Binder variants against an antitoxin Xre/MbcA/ParS-like protein

The target is an antitoxin Xre/MbcA/ParS-like toxin-binding domain-containing protein from Sphingobacteriaceae.

Target sequence: MKYYETEDTAPQQQSIVAEMLAPYHSYFKSPVNKLSVIKGGLSSKSLSDLLEISGSTRFDLAKNLDLTEPTLRKHLSAPKELSTSLSEHVLFLLELYDKGLDTFGSIQEFKKWLPEYNIGIGAKPNDLLDSITGINIVMNELHRIDHGILA

Starting minibinder, 63 residues: SREEAKLITIAAFKEFIKNTLEDLEKKLREAGVTSEEKIIIILMLSKLALKAGFRKWIERNFN

A model of the two together, with the target as the first chain:
């Protein structure tokens, strides 16, 4: 691996992403708290945060969330609590990006990893983000990477 | 072997990081930091910095 990921802008980007993720950490740490906030509904700010952290287009994110792009845009422009299922999907993706940052040390490196075929998963991680089951498969691979090597 | 040594070293770094962050959290709380969000951010950034340093060290010594 080359040192491209050690550019001077990377530490500032990691700090910004860490600050955006910090409000969600109590939910990542506690399954009971996670279930509670999912049932109560996340604010639409969580979608904004996810879009910014992921760098996904609105079309790609909407596709993963089983929404049309106009419906996603409506959530972003007219703040409202998200449905239970959408809250769950958004929160699991936020947790995935949190673990990706932790595992790779760089949000940019995690984003480069997502579209690449992964032998441990048998797929591109990006292709699994449209279901909770798929996200958990990717999450488990990140845990394996973290336990086996310092990614 | 060299690969075995690398894996042992990585495990030691992971244990060092875990212990360092636990101690840092304890010290932050003892110093009167009450904002959970601030503590989380400090610990996250500290962890990233430690991992980056150890990754560079591994690269120099094993790759």
């Amino acid at each position: 691996m080359k040192y491209y990921e050690t550019e001077d802008t990377a530490p500032q980007q990691q700090s910004i992403v860490a600050e955006m993720l910090a409000p969600y950490h109590s939910y990542f740490k506690s399954p009971v708290n996670k279930l509670s906030v999912i049932k109560g509904g996340l604010s639409s700010k969580s979608l904004s945060d996810l879009l910014e952290i992921s760098g996904s287009t609105r079309f790609d994110l909407a596709k993963n969330l089983d929404l049309t792009e106009p419906t996603l845009r409506k959530h972003l422009s007219a703040p409202k609590e998200l449905s239970t299922s959408l809250s769950e999907h958004v929160l699991f993706l936020l947790e995935l990006y949190d673990k990706g940052l932790d595992t790779f040390g760089s949000i940019q490196e995690f984003k480069k990893w997502l579209p690449e075929y992964n032998i441990g998963i048998g797929a591109k991680p990006n292709d699994l983000l449209d279901s909770i089951t798929g996200i958990n498969i990717v999450m488990n691979e990140l845990h394996r990477i973290d336990h086996g090597i310092l990614a | 072997s060299r690969e075995e040594a690398k894996l042992i070293t990585i495990a030691a770094f992971k244990e060092f990081i875990k212990n360092t962050l636990e101690d840092l959290e304890k010290k932050l709380r003892e110093a009167g930091v009450t904002s959970e969000e601030k503590i989380i951010i400090i610990l996250m950034l500290s962890k990233l910095a430690l991992k980056a340093g150890f990754r560079k060290w591994i690269e120099r010594n094993f790759n």

All structures and binding effects described here are computed predictions, and none has been measured.

The first mutant, with the starting design as the template, is I40->A. In the binder's second helix, I40 rests against target A22 and H25. Predicted binding is sharply reduced. The mutant cannot be placed reliably on the target, which suggests that alanine's methyl group is too small to replace the nonpolar surface isoleucine offers here.

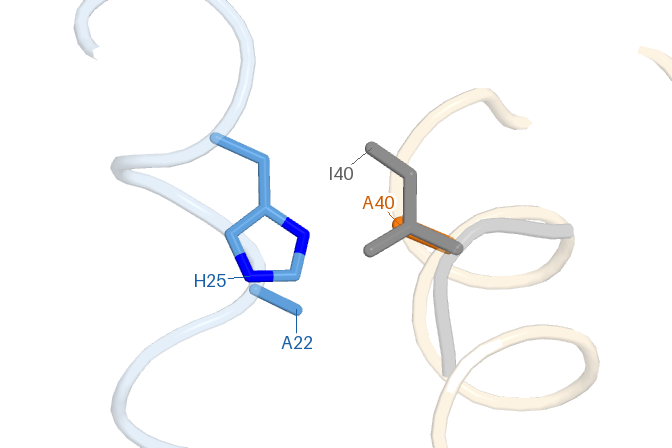
I40->A beside target A22 and H25, with the old side chain in gray, the new one in orange and target residues in blue. These views use one predicted model apiece and draw its polar contacts as dashes; the text follows the consensus of the predictions, so the two can differ.

K51->R changes a second-helix lysine that hydrogen bonds to the backbone of target D102 and forms salt bridges with D102 and D146. Predicted binding is essentially unchanged, and the template keeps lysine. Arginine preserves the backbone bond and the D146 bridge but loses the bridge to D102. Either positively charged side chain appears able to serve these acidic residues.

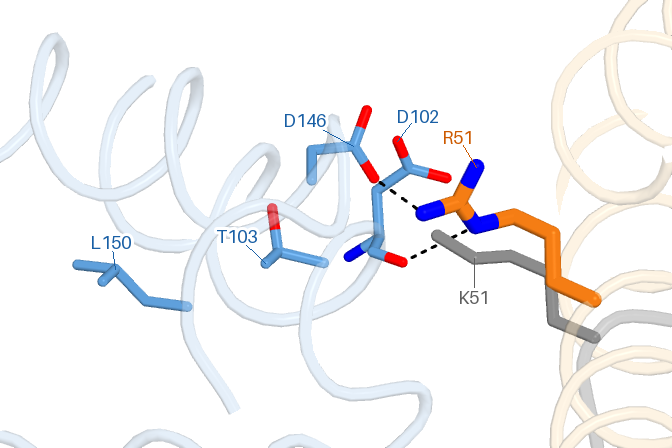
K51->R with target D102, T103, D146 and L150.

I41->D puts an acid in the second helix where isoleucine touches target E19 and A22. The result is a large predicted loss. No dependable bound arrangement emerges. A likely explanation is that aspartate removes nonpolar contact while bringing a negative charge close to that of target E19.

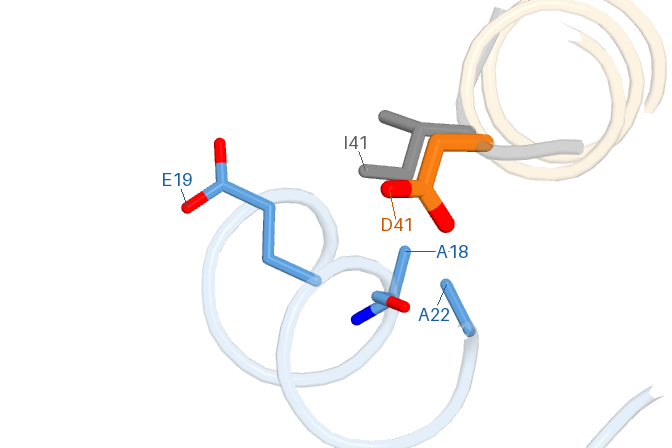
I41->D laid onto the template's pose, with target A18, E19 and A22.

E37->N replaces a glutamate, early in the second helix, that lies against target A22 and P23. This mutant outperforms the template in silico and takes its place. Asparagine touches the same residues, and farther along the helix binder L45 gains contact with target A18. Alanine and proline offer no charge to complement a carboxylate, so a shorter, neutral side chain may sit more comfortably against them.

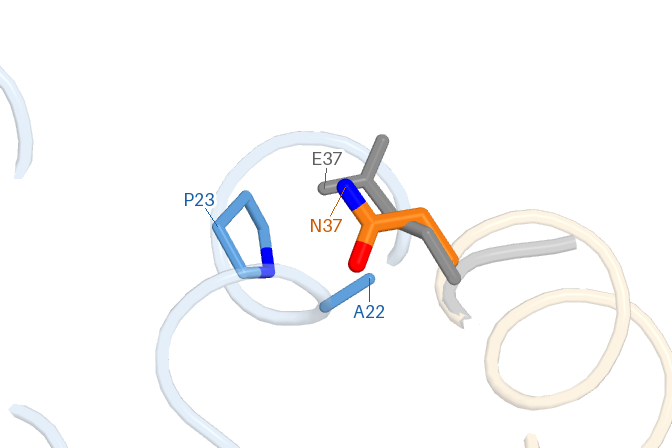
E37->N next to target A22 and P23.

On the template now carrying N37, L45->F enlarges a second-helix leucine that contacts target S15 and A18. The change is expected to hurt badly, and leucine stays. The prediction gives no trustworthy complex to inspect. Since serine and alanine are small, the target helix probably comes close here, leaving little room for a rigid ring.

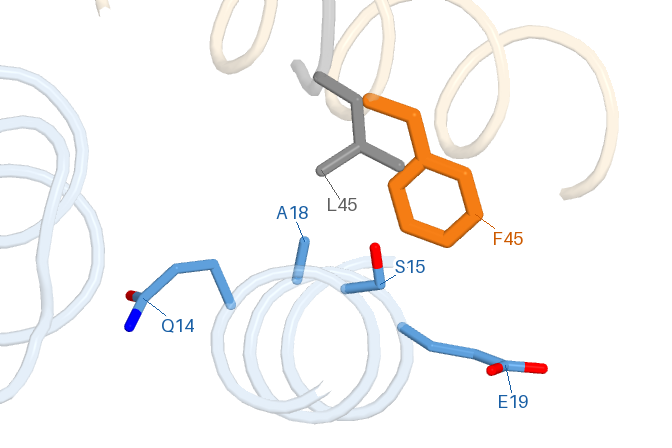
L45->F among target Q14, S15, A18 and E19.

M44->L exchanges one hydrophobic residue for another in the second helix, where methionine meets target A18 and H25. The mutant underperforms by a wide margin in silico. Its position on the target is uncertain. Methionine is unbranched and flexible, and it may follow a contour that the shorter, forked leucine cannot, despite their similar volume.

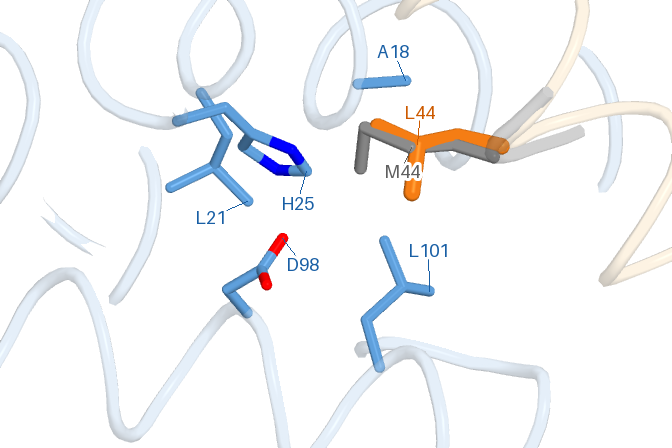
M44->L with target A18, L21, H25, D98 and L101.

K47->H alters a second-helix lysine that lies along target D102 and makes a salt bridge with it. Predicted binding falls steeply. The model no longer settles on a reliable complex. Histidine is shorter and mostly uncharged at neutral pH, so it probably supplies neither the reach nor the charge to pair with this aspartate.

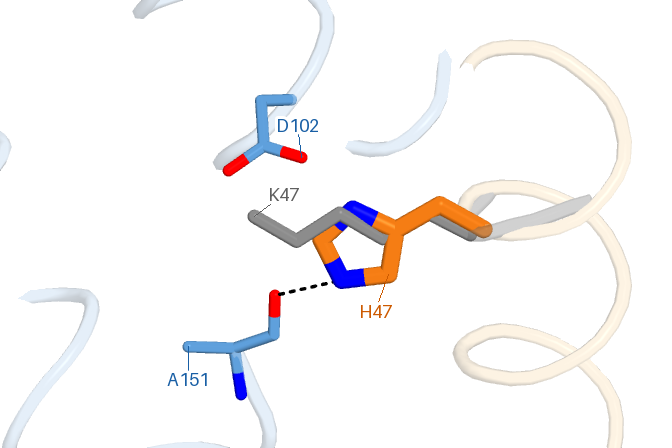
K47->H near target D102 and A151.

L48->E introduces a carboxylate where the second-helix leucine sits against target L101 and G105. A large predicted loss follows, with no convincing placement of the binder. Leucine and glycine have no side-chain groups that could compensate for stripping water from glutamate. The nearby target D102 may also repel it.

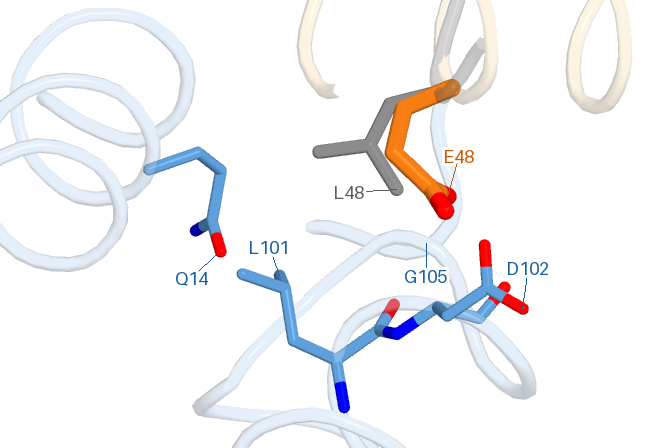
L48->E laid onto the template's pose, with target Q14, L101, D102 and G105.

L45->H places a polar ring at the binder leucine facing target S15 and A18. Predicted binding is greatly reduced. The complex is too uncertain for its contacts to be read. Histidine and phenylalanine differ in polarity yet fare alike here, which points to their flat, rigid shape as a shared problem.

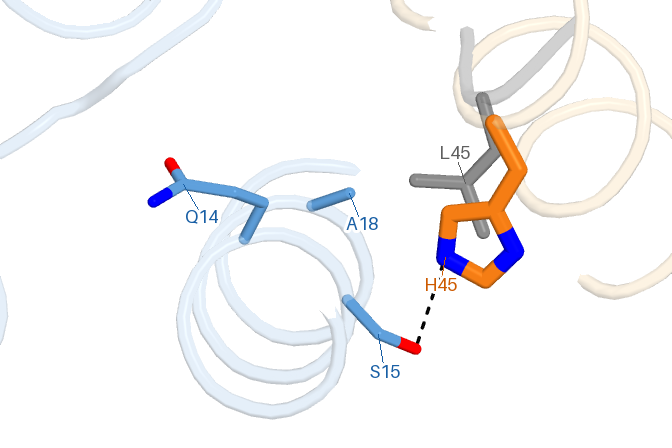
L45->H beside target Q14, S15 and A18.

L48->T puts a small, neutral side chain in place of the binder leucine that touches target L101 and G105. This change is expected to hurt severely, so the template retains L48. No reliable binding mode is found. Threonine is shorter, more polar and less favorable in a helix. Taken with the glutamate result, this suggests that the site needs leucine's nonpolar fit, and that avoiding a charge is not enough.

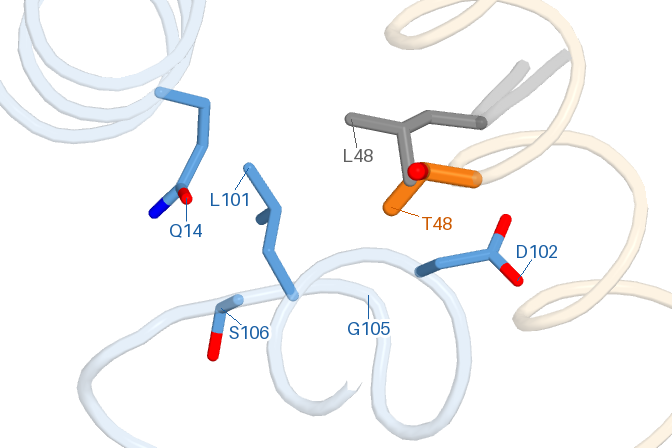
L48->T with target Q14, L101, D102, G105 and S106.

I41->V trims a carbon from the binder isoleucine, which in the current template contacts target A18, E19 and A22. Predicted binding is improved, and V41 joins N37 in the template. Valine stays against A18 and E19 but no longer reaches A22. The contacts alone do not explain the gain. Possibly the smaller side chain lets the helices settle together while keeping the nonpolar character that aspartate lacks.

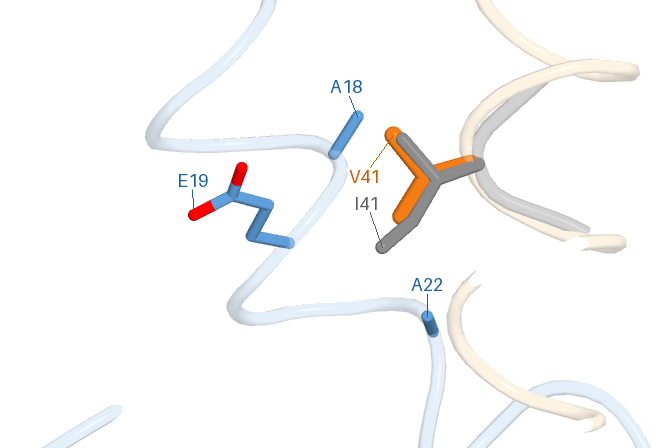
I41->V against target A18, E19 and A22.

L48->F adds hydrophobic bulk at a binder leucine that now touches target L101 and D102. In silico, the mutant falls far below the template. Phenylalanine keeps the L101 contact, loses D102 and meets target Q14, so the ring seems to need a different position in the site. With acidic, small polar and aromatic replacements all disfavored, leucine's size and shape probably matter along with its hydrophobicity.

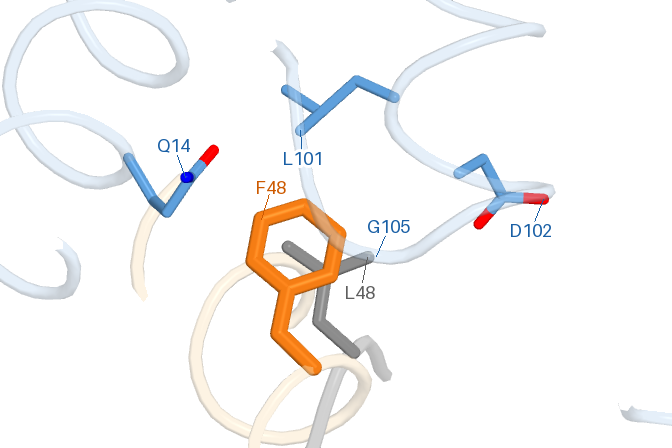
L48->F among target Q14, L101, D102 and G105.

K14->H lies in the binder's first helix, where the template's lysine hydrogen bonds to target H147 and touches L150. The change brings a predicted gain and is carried forward with N37 and V41. Histidine hydrogen bonds to the backbone of target D146 and nestles against D146 and H147. Other contacts shift too: binder L7 gains target G148, binder I10 moves from target L150 to H147, and binder F54 loses L150. The compact ring may seat the first helix better along this stretch, though its own contacts cannot be separated from the wider rearrangement.

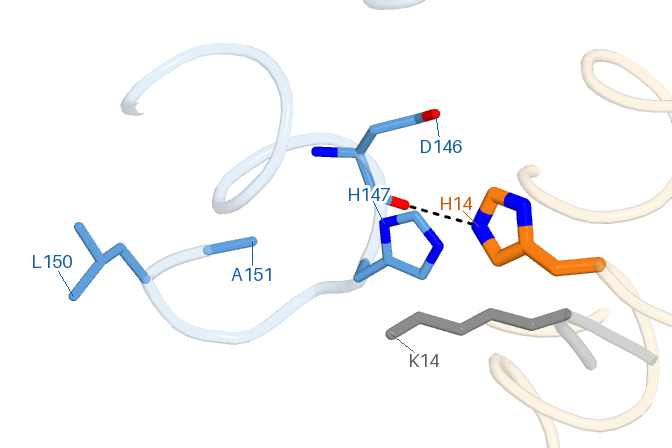
K14->H with target D146, H147, L150 and A151.

W57->F shrinks an aromatic residue late in the second helix that has no consistent contact with the target. Predicted binding stays about level, and the template keeps tryptophan. Phenylalanine does not engage the target either. The contact between binder L7 and target G148 disappears without evident cost, suggesting that it contributes little.

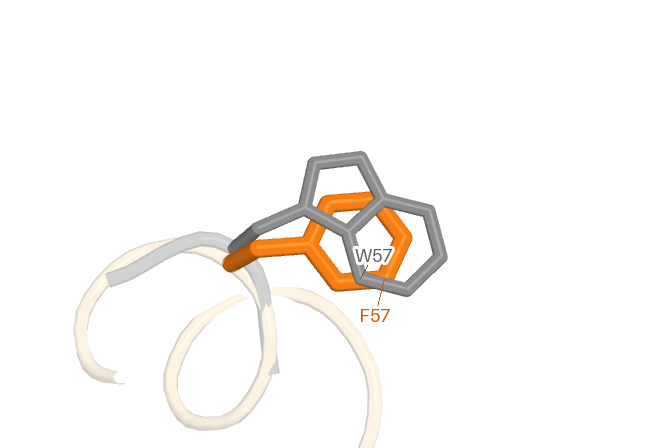
W57->F, with no target residue close enough to be drawn.

R55->L removes a second-helix arginine that hydrogen bonds to the backbone of target D102 and T103. The mutant performs much like the template in silico and is not adopted. Leucine cannot make those bonds and forms no lasting target contact. The arginine's bonds may be worth little more than the bonds to water that they replace.

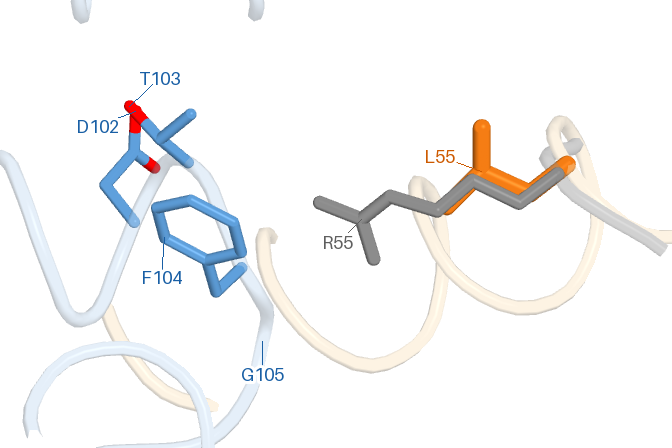
R55->L near target D102, T103, F104 and G105.

K56->A shortens a second-helix lysine that only grazes target E5. The change is expected neither to help nor to hurt, so lysine remains. Alanine has no regular target partner, and binder L7 again loses target G148. The lysine's approach to E5 is probably too marginal to matter, despite their opposite charges.

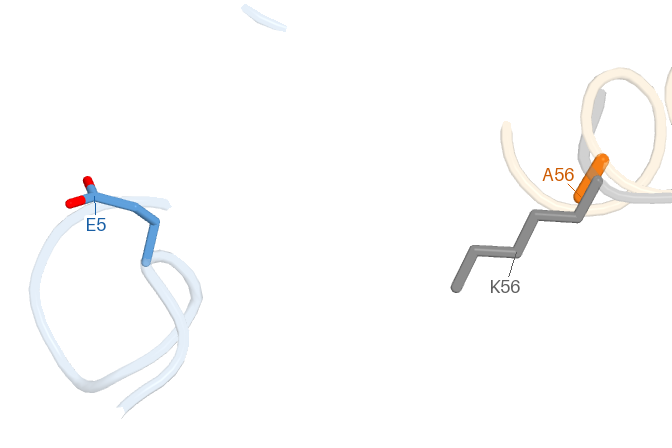
K56->A with target E5.

N37->L puts a hydrophobic side chain where the binder's asparagine meets target A22 and P23. There is no clear predicted gain or loss, and asparagine is kept. Leucine touches the same residues, while binder V41 loses target A18 and binder M44 loses target L21. The similar showing of leucine and asparagine suggests that the benefit over glutamate comes from shedding its charge or length, with no special need for an amide.

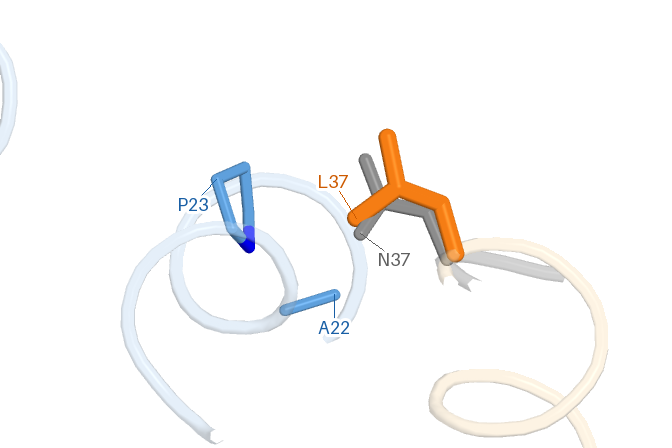
N37->L next to target A22 and P23.

The best design overall is E37->N/I41->V/K14->H, which far outperforms the starting design in silico and has a confidently predicted interface.

Final sequence: SREEAKLITIAAFHEFIKNTLEDLEKKLREAGVTSENKIIVILMLSKLALKAGFRKWIERNFN

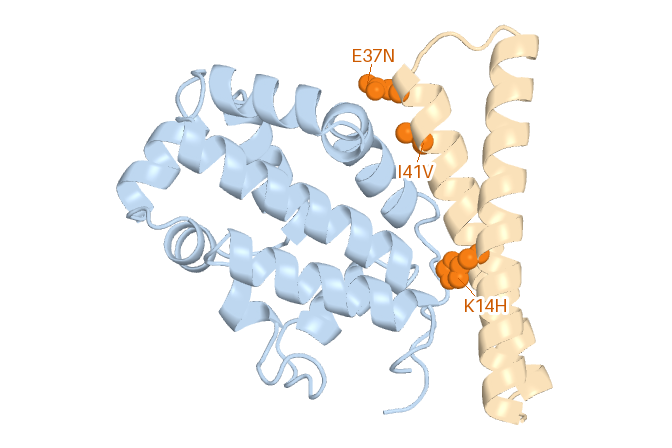
The whole final complex, with the target in pale blue, the binder in pale orange and the side chains changed by E37->N/I41->V/K14->H as orange spheres.

For this target, the predictions favor a closely fitted nonpolar face on the binder's second helix. Binder I40 covers target A22 and H25, V41 meets A18 and E19, M44 reaches A18, L21 and H25, L45 lies on S15 and A18, and L48 rests on L101. Shape appears to count as well as hydrophobicity: position 40 prefers isoleucine's bulk to alanine, 41 prefers valine to isoleucine, and 44 prefers methionine to leucine. Positions 45 and 48 do best with leucine. The changes to avoid include rings at 45 or 48, acids at 41 or 48, and threonine at 48.

Around that face, the predictions favor long, positively charged side chains toward target D102 and D146, with lysine rather than histidine at binder position 47 and either lysine or arginine at 51. They also favor a neutral asparagine or leucine over glutamate at binder position 37, and histidine at 14 against target D146 and H147. Binder positions 55, 56 and 57 each tolerate the one replacement tried, with little effect on predicted binding.